# Fitting a nanobody to the active-site face of thioredoxin

The surface this nanobody covered was a largely hydrophobic patch around the active site of thioredoxin from Oscillatoriales, made mostly of loops and the start of a helix.

Target sequence: MTANPIDLTTESFKSEVIESTDPVLVDFFAPWCGPCRVMNPLVATIAQDYAGVLKVAKLNVDDAPAIASQYKITAIPSLLVFRNGEVIEHLPGLISQAKLKERLQSLGLAPTALV

Starting nanobody: QVQLQESGGGLVQAGGSLRLSCAASGGIFIIGSMAWFRQAPGKAREFAAGITLGLGRIDYEDSVKGRFTISRDNAKNTMYLQMNSLKPEDTAVYYCAASNQVTLGGPLKPEDVAYWGKGTQVTVSS

Backbone model:
Amino acid sequence: MTANPIDLTTESFKSEVIESTDPVLVDFFAPWCGPCRVMNPLVATIAQDYAGVLKVAKLNVDDAPAIASQYKITAIPSLLVFRNGEVIEHLPGLISQAKLKERLQSLGLAPTALV
Amino acid sequence: QVQLQESGGGLVQAGGSLRLSCAASGGIFIIGSMAWFRQAPGKAREFAAGITLGLGRIDYEDSVKGRFTISRDNAKNTMYLQMNSLKPEDTAVYYCAASNQVTLGGPLKPEDVAYWGKGTQVTVSS
Repeated sequence: MTANPIDLTTESFKSEVIESTDPVLVDFFAPWCGPCRVMNPLVATIAQDYAGVLKVAKLNVDDAPAIASQYKITAIPSLLVFRNGEVIEHLPGLISQAKLKERLQSLGLAPTALV
Repeated sequence: QVQLQESGGGLVQAGGSLRLSCAASGGIFIIGSMAWFRQAPGKAREFAAGITLGLGRIDYEDSVKGRFTISRDNAKNTMYLQMNSLKPEDTAVYYCAASNQVTLGGPLKPEDVAYWGKGTQVTVSS
């Protein structure tokens, strides 16, 4: 399964995140944000490792300020995990791959790409 | 690991000036916001001045506005606080602070600080 992070828009957020049958990890970011760029390879790796069990998406807060405001994103980067249209985890700031995988496992999610 | 080193504190007479420096090292590309906090004797540590990296938004606490100027030299990874017209009530330990996030509005809050310096004492005599 090809698993690149999905680039969200205001218009696609409902169908890609809220109505998703899989849990969704959303990376709230901006291109000008230094720490956000440091997170990019981690987010890409998670998308590959959890293909088929976790949808990974990115939302540029400059392009979708209403959605960022709705979910109370006051600083970036921030990771939110959605399940059945509800936020079940909020991870503000830079996070290590090991810590993120630990938090995902606590939500019942395990990597699929360990074959 | 990001490390922050303050310098430039000392004793000064009221009306005088000091310039604080905070040199950042170790993984500095993960820093999104920097700020100066201060803690007066018997008081909580409070925000004095801050700057976001990238957009460069600057915030000042009201009591220092017009007297303090925050700046940053990106090439040296050093933040400065020029403190003019110093008053005895400016006496405090001044802490450099950094966050691994960029705040989208408002000052950096102490609970969101990822890295603290050790602090430098500023004493303003009357």

All structures and binding outcomes here were predicted, not measured. Numbering runs sequentially along each chain and follows no antibody scheme.

In the starting model, CDR3 made backbone hydrogen bonds from Val102 to target Ile76 and from Leu104 to target Thr74. Val102 also lay against target Trp32 and Cys33, Gln101 between the target's Ala75 and Gly93 loops, and Asn100 against target Leu94. CDR1 reached target Val38 and Leu94, and CDR2 reached target Trp32. Each design was built on and compared with the best so far, the baseline.

## CDR3 and its flanking loops

The effect of N100Y with V102W was a large drop in predicted target engagement. No reliable pose emerged to show what became of the old contacts. Valine had sat where the two backbones met, so tryptophan may have been too bulky, although the tyrosine could also have been responsible.

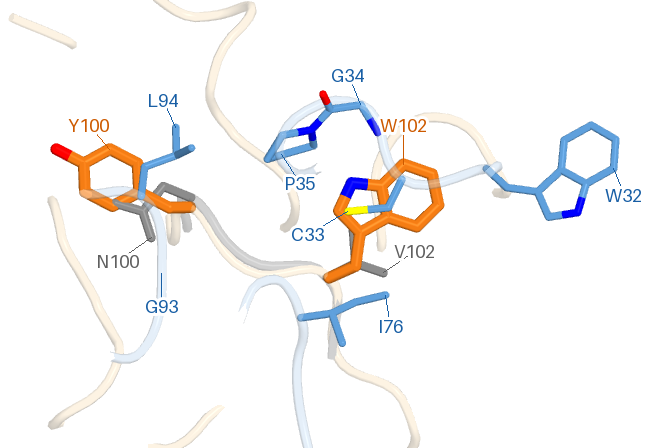
V102W and N100Y near target Trp32, Cys33, Ile76 and Leu94, with old side chains gray, new ones orange and target residues blue. Here and below, any dashes link polar atoms that lie close in one sampled model; a bond that most other predictions lack is treated as absent in the text.

Put simply, F29I, L55Y and L104Y made the binder stick far less tightly in the prediction. The original residues had rested on target Val38, Trp32 and the Ile73 loop, respectively. Both leucines became larger, more polar aromatics, but without a dependable pose the loss could not be localized.

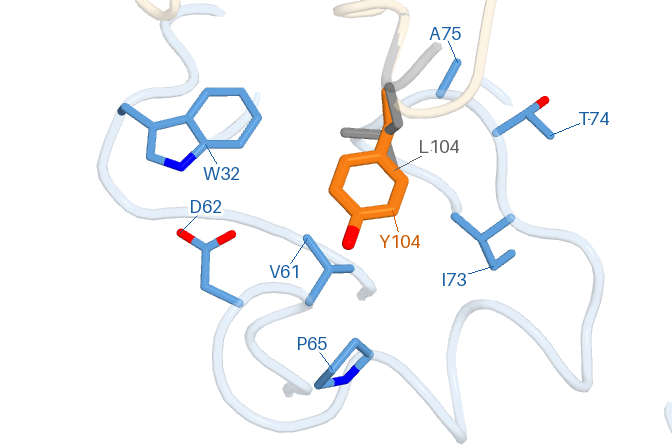
L104Y beside target Trp32, Ile73, Thr74 and Ala75.

As for Q101V, V102W and L104S, the binder ended up with far worse predicted binding and no settled placement. Serine gave up the hydrophobic bulk that leucine had laid on target Ile73 and Ile76, a plausible cost, but two other central residues changed with it.

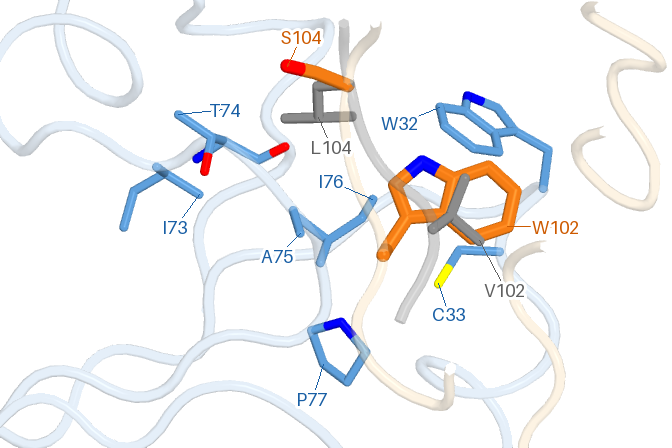
V102W and L104S, overlaid on the baseline pose, near target Trp32, Cys33, Ile73 and Ile76.

With G32S and L104V in place, the binder was predicted to underperform the baseline. Ser32 pressed on target Pro35, which glycine had only grazed. The shorter Val104 kept the backbone bond to target Thr74 but traded Ile73 for Ala75. Binder Asn100 swapped its packing on target Leu94 for contact with Gly93 and hydrogen bonds to the Pro92 and Leu94 backbones, while binder Ile30 left target Val38 and Leu94. The added bonds apparently did not repay the lost packing.

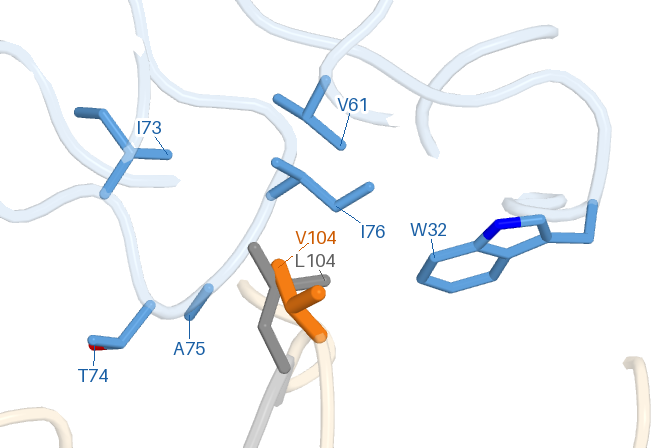
L104V beside target Ile73, Thr74, Ala75 and Ile76.

## The CDR1 edge and the space between the target loops

Predicted engagement improved with I30S and L55K, and this design became the baseline. Ile30 had packed against target Val38 and Leu94, whereas serine only brushed them and Pro35. Lys55 still leaned on target Trp32, as lysine's long aliphatic stem allows. The contacts did not explain the gain.

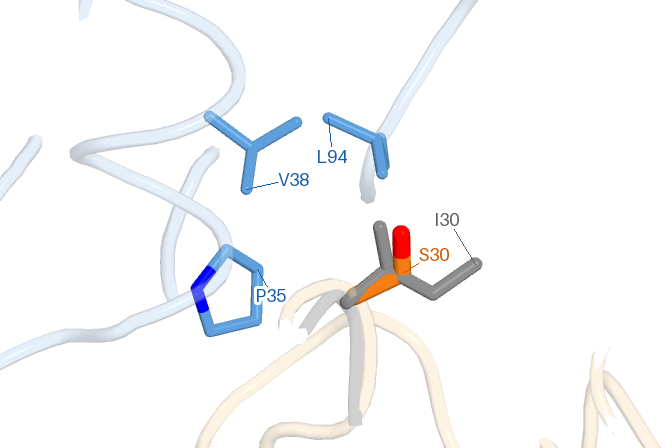
I30S near target Pro35, Val38 and Leu94.

I31Y and Q101L made the modelled binder stick much less tightly. Binder position 31 skimmed target Pro35 before and after. Leu101 retained target Ala75, Pro92 and Gly93 but lost Ile76, along with the hydrogen bond that glutamine made to the Pro77 backbone in this baseline. A new contact between binder Leu104 and target Val61 did not rescue the design.

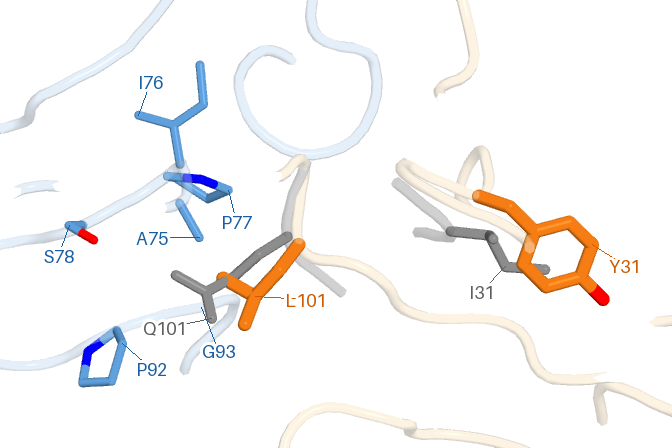
Q101L and I31Y, with target Ala75, Ile76, Pro77, Pro92 and Gly93.

As for S30Y and I31M, predicted binding ended up worse. Tyr30 restored packing on target Val38 and Leu94, Met31 stayed marginal at target Pro35, and binder Gln101 lost its bond to target Pro77. Again, more contact at this edge did not mean a better design.

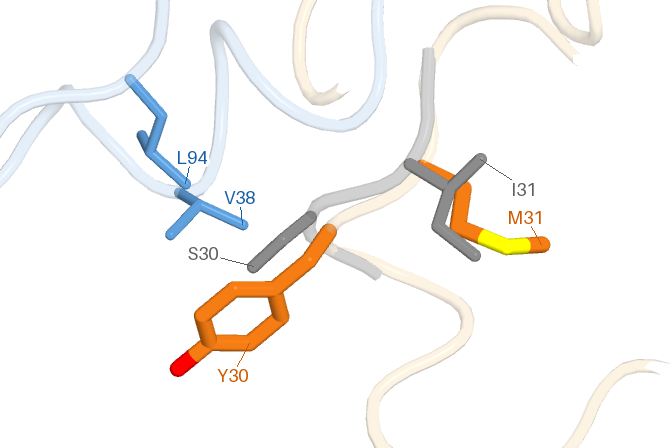
S30Y and I31M, with target Val38 and Leu94.

With G32V and Q101T in place, the binder fell far below the baseline in the prediction and could not be placed reliably. Threonine may have been too short to span the target loops as glutamine had, or valine may have crowded target Pro35.

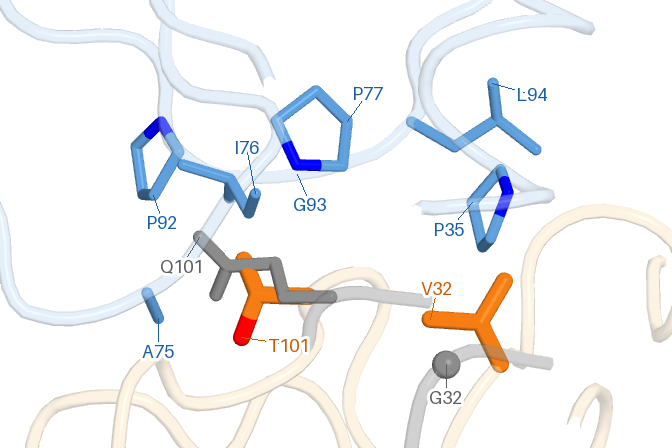
Q101T and G32V near target Pro35, Ala75, Pro77 and Gly93.

The effect of N100Y, Q101W and T103N was sharply reduced predicted engagement, with no trustworthy pose. Asn100 and Gln101 had both lain against target Gly93, where there was perhaps little room for two aromatics. Thr103 had made only glancing contact with target Thr74 and Ala75.

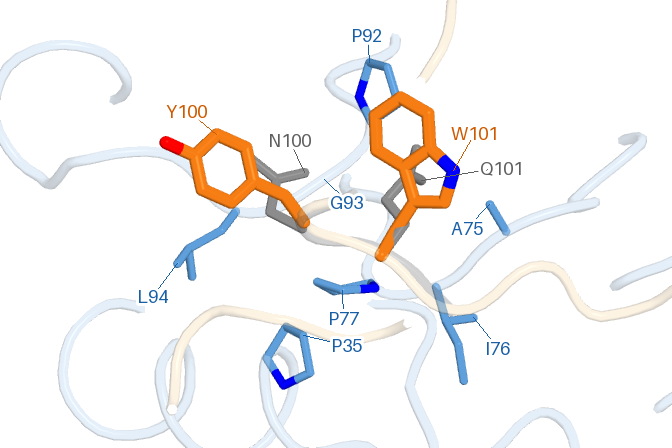
Q101W and N100Y near target Ala75, Pro92, Gly93 and Leu94.

K55L, Q101M and T103I made the binder stick more tightly in the prediction, and all three were carried forward. The restored Leu55 stayed on target Trp32, and Ile103, like threonine, hardly met target Thr74 and Ala75. Met101 kept target Ala75, Pro92 and Gly93 while losing Ile76 and the Pro77 bond, so that bond was dispensable. Flexible, nonpolar methionine may have suited this space, but Leu101 had touched the same residues, so contacts alone did not explain the difference.

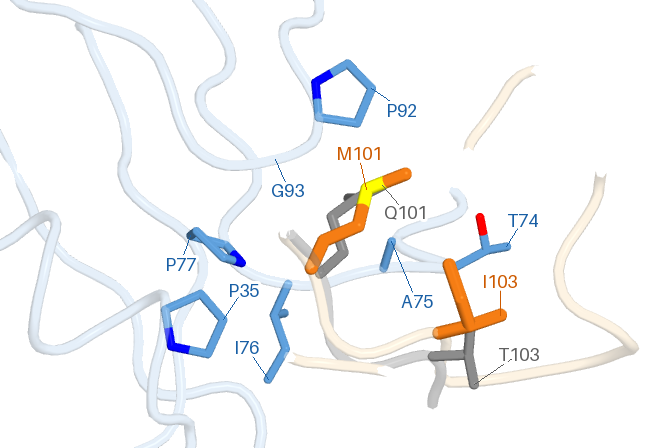
Q101M and T103I near target Thr74, Ala75, Pro92 and Gly93.

## Around target Gly93 and Leu94

As for S30P and N100S, the binder ended up with much worse computed binding. Pro30 settled onto target Pro35, Val38 and Leu94, which serine had only brushed, and Ser100 kept asparagine's contact with target Leu94. The contacts offered no clear cause, though proline could have strained CDR1.

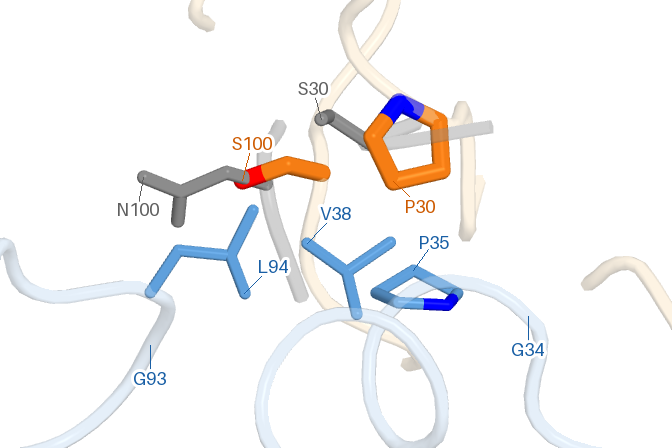
S30P and N100S near target Pro35, Val38 and Leu94.

With N100S and M101F in place, the binder was predicted to trail the baseline by a wide margin. Ser100 again met target Leu94, while Phe101 kept target Ala75 and Gly93 but lost Pro92. A rigid ring may have fitted less well than methionine, although N100S, shared with the previous design, was also suspect.

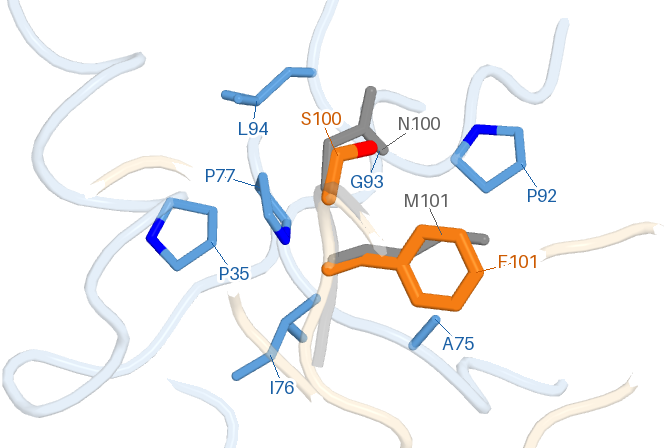
M101F and N100S near target Ala75, Pro92, Gly93 and Leu94.

## The target's Thr74 loop and the helix rim

Predicted engagement dropped steeply with G32W and L104T, leaving no convincing pose. The binder's new tryptophan added great bulk near target Pro35, while threonine offered less nonpolar surface than leucine had spread across target Ile73 through Ile76. Either could have hurt.

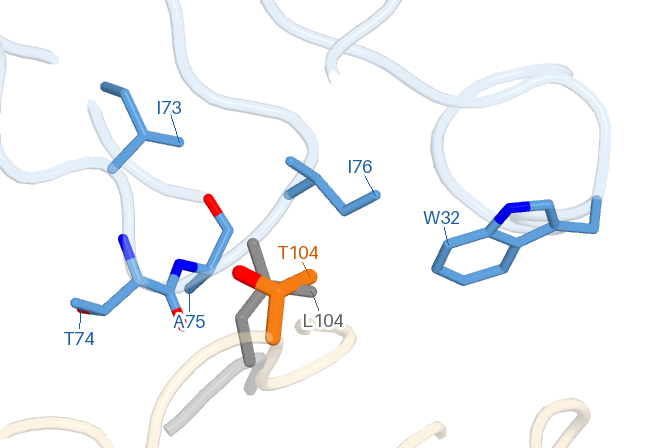
L104T beside target Trp32, Ile73, Thr74 and Ile76.

Put simply, N100L, M101I and L104Y made the modelled binder stick far less tightly. Leu100 remained on target Leu94, but Ile101 held only target Ala75, losing Pro92 and Gly93. Tyr104 kept target Ile76 and the Thr74 bond, and reached Trp32 and Val61 instead of Ile73 and Ala75. This suggested that new contacts were no substitute for a close fit to both loops.

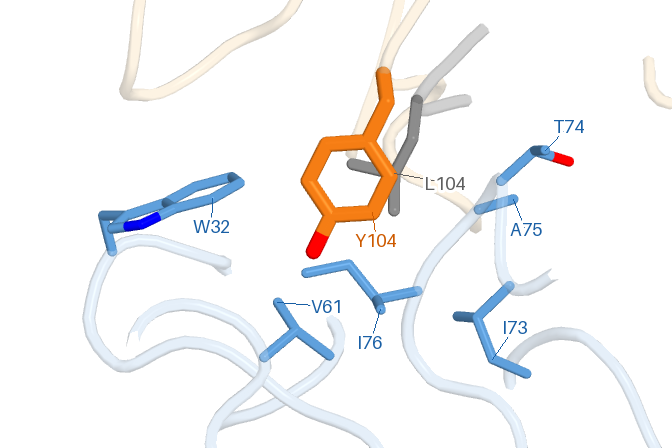
L104Y among target Trp32, Val61, Ile73, Thr74 and Ile76.

As for F29D and S99A, the binder ended up with better predicted binding, and both mutations were kept. Asp29 only skirted target Gly34, Pro35 and Val38, as phenylalanine had in the baseline, and binder position 99 had no consistent target contact either way. The contacts left the gain unexplained, though a polar rim residue or altered support for CDR3 might have helped.

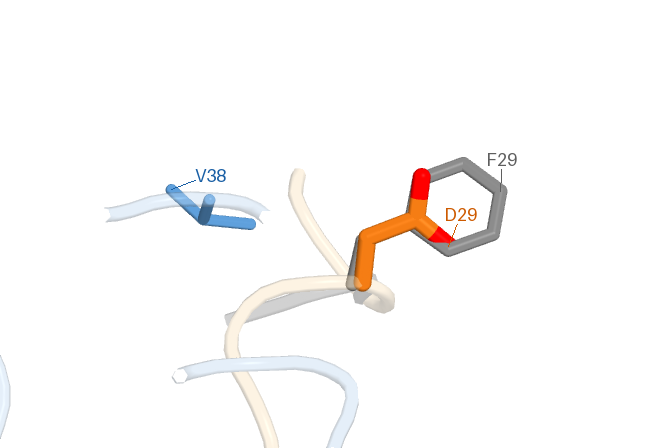
F29D near target Val38.

## The whole interface

That last design was the best overall, predicted to bind far better than the start. It carried F29D, I30S, S99A, Q101M and T103I, with position 55 back at leucine.

Final nanobody: QVQLQESGGGLVQAGGSLRLSCAASGGIDSIGSMAWFRQAPGKAREFAAGITLGLGRIDYEDSVKGRFTISRDNAKNTMYLQMNSLKPEDTAVYYCAAANMVILGGPLKPEDVAYWGKGTQVTVSS

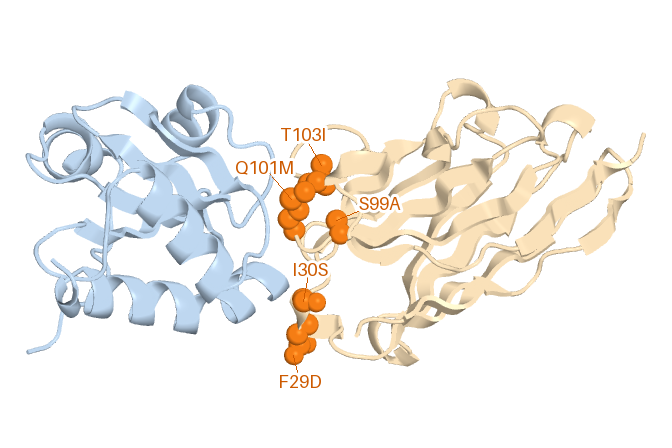
The final complex, with the target pale blue, the binder pale orange and side chains that differ from the start as orange spheres.

The predictions favored an interface carried by CDR3. They preferred Asn100 packed against and backbone-bonded to target Leu94, flexible Met101 across target Ala75, Pro92 and Gly93, and compact Val102 on target Trp32 and Cys33 with its backbone bond to Ile76. Aliphatic Leu104 covered target Ile73 through Ile76 and bonded to the Thr74 backbone. In CDR2, either leucine or lysine at position 55 could cover target Trp32, and in CDR1 small polar residues sufficed at 29 and 30.

The predictions disfavored designs that put aromatics at binder positions 100, 101, 102 or 104, shortened Leu104, replaced Asn100 or Gly32, or rebuilt packing at position 30. Because every design combined mutations, these preferences remained inferences about the individual positions.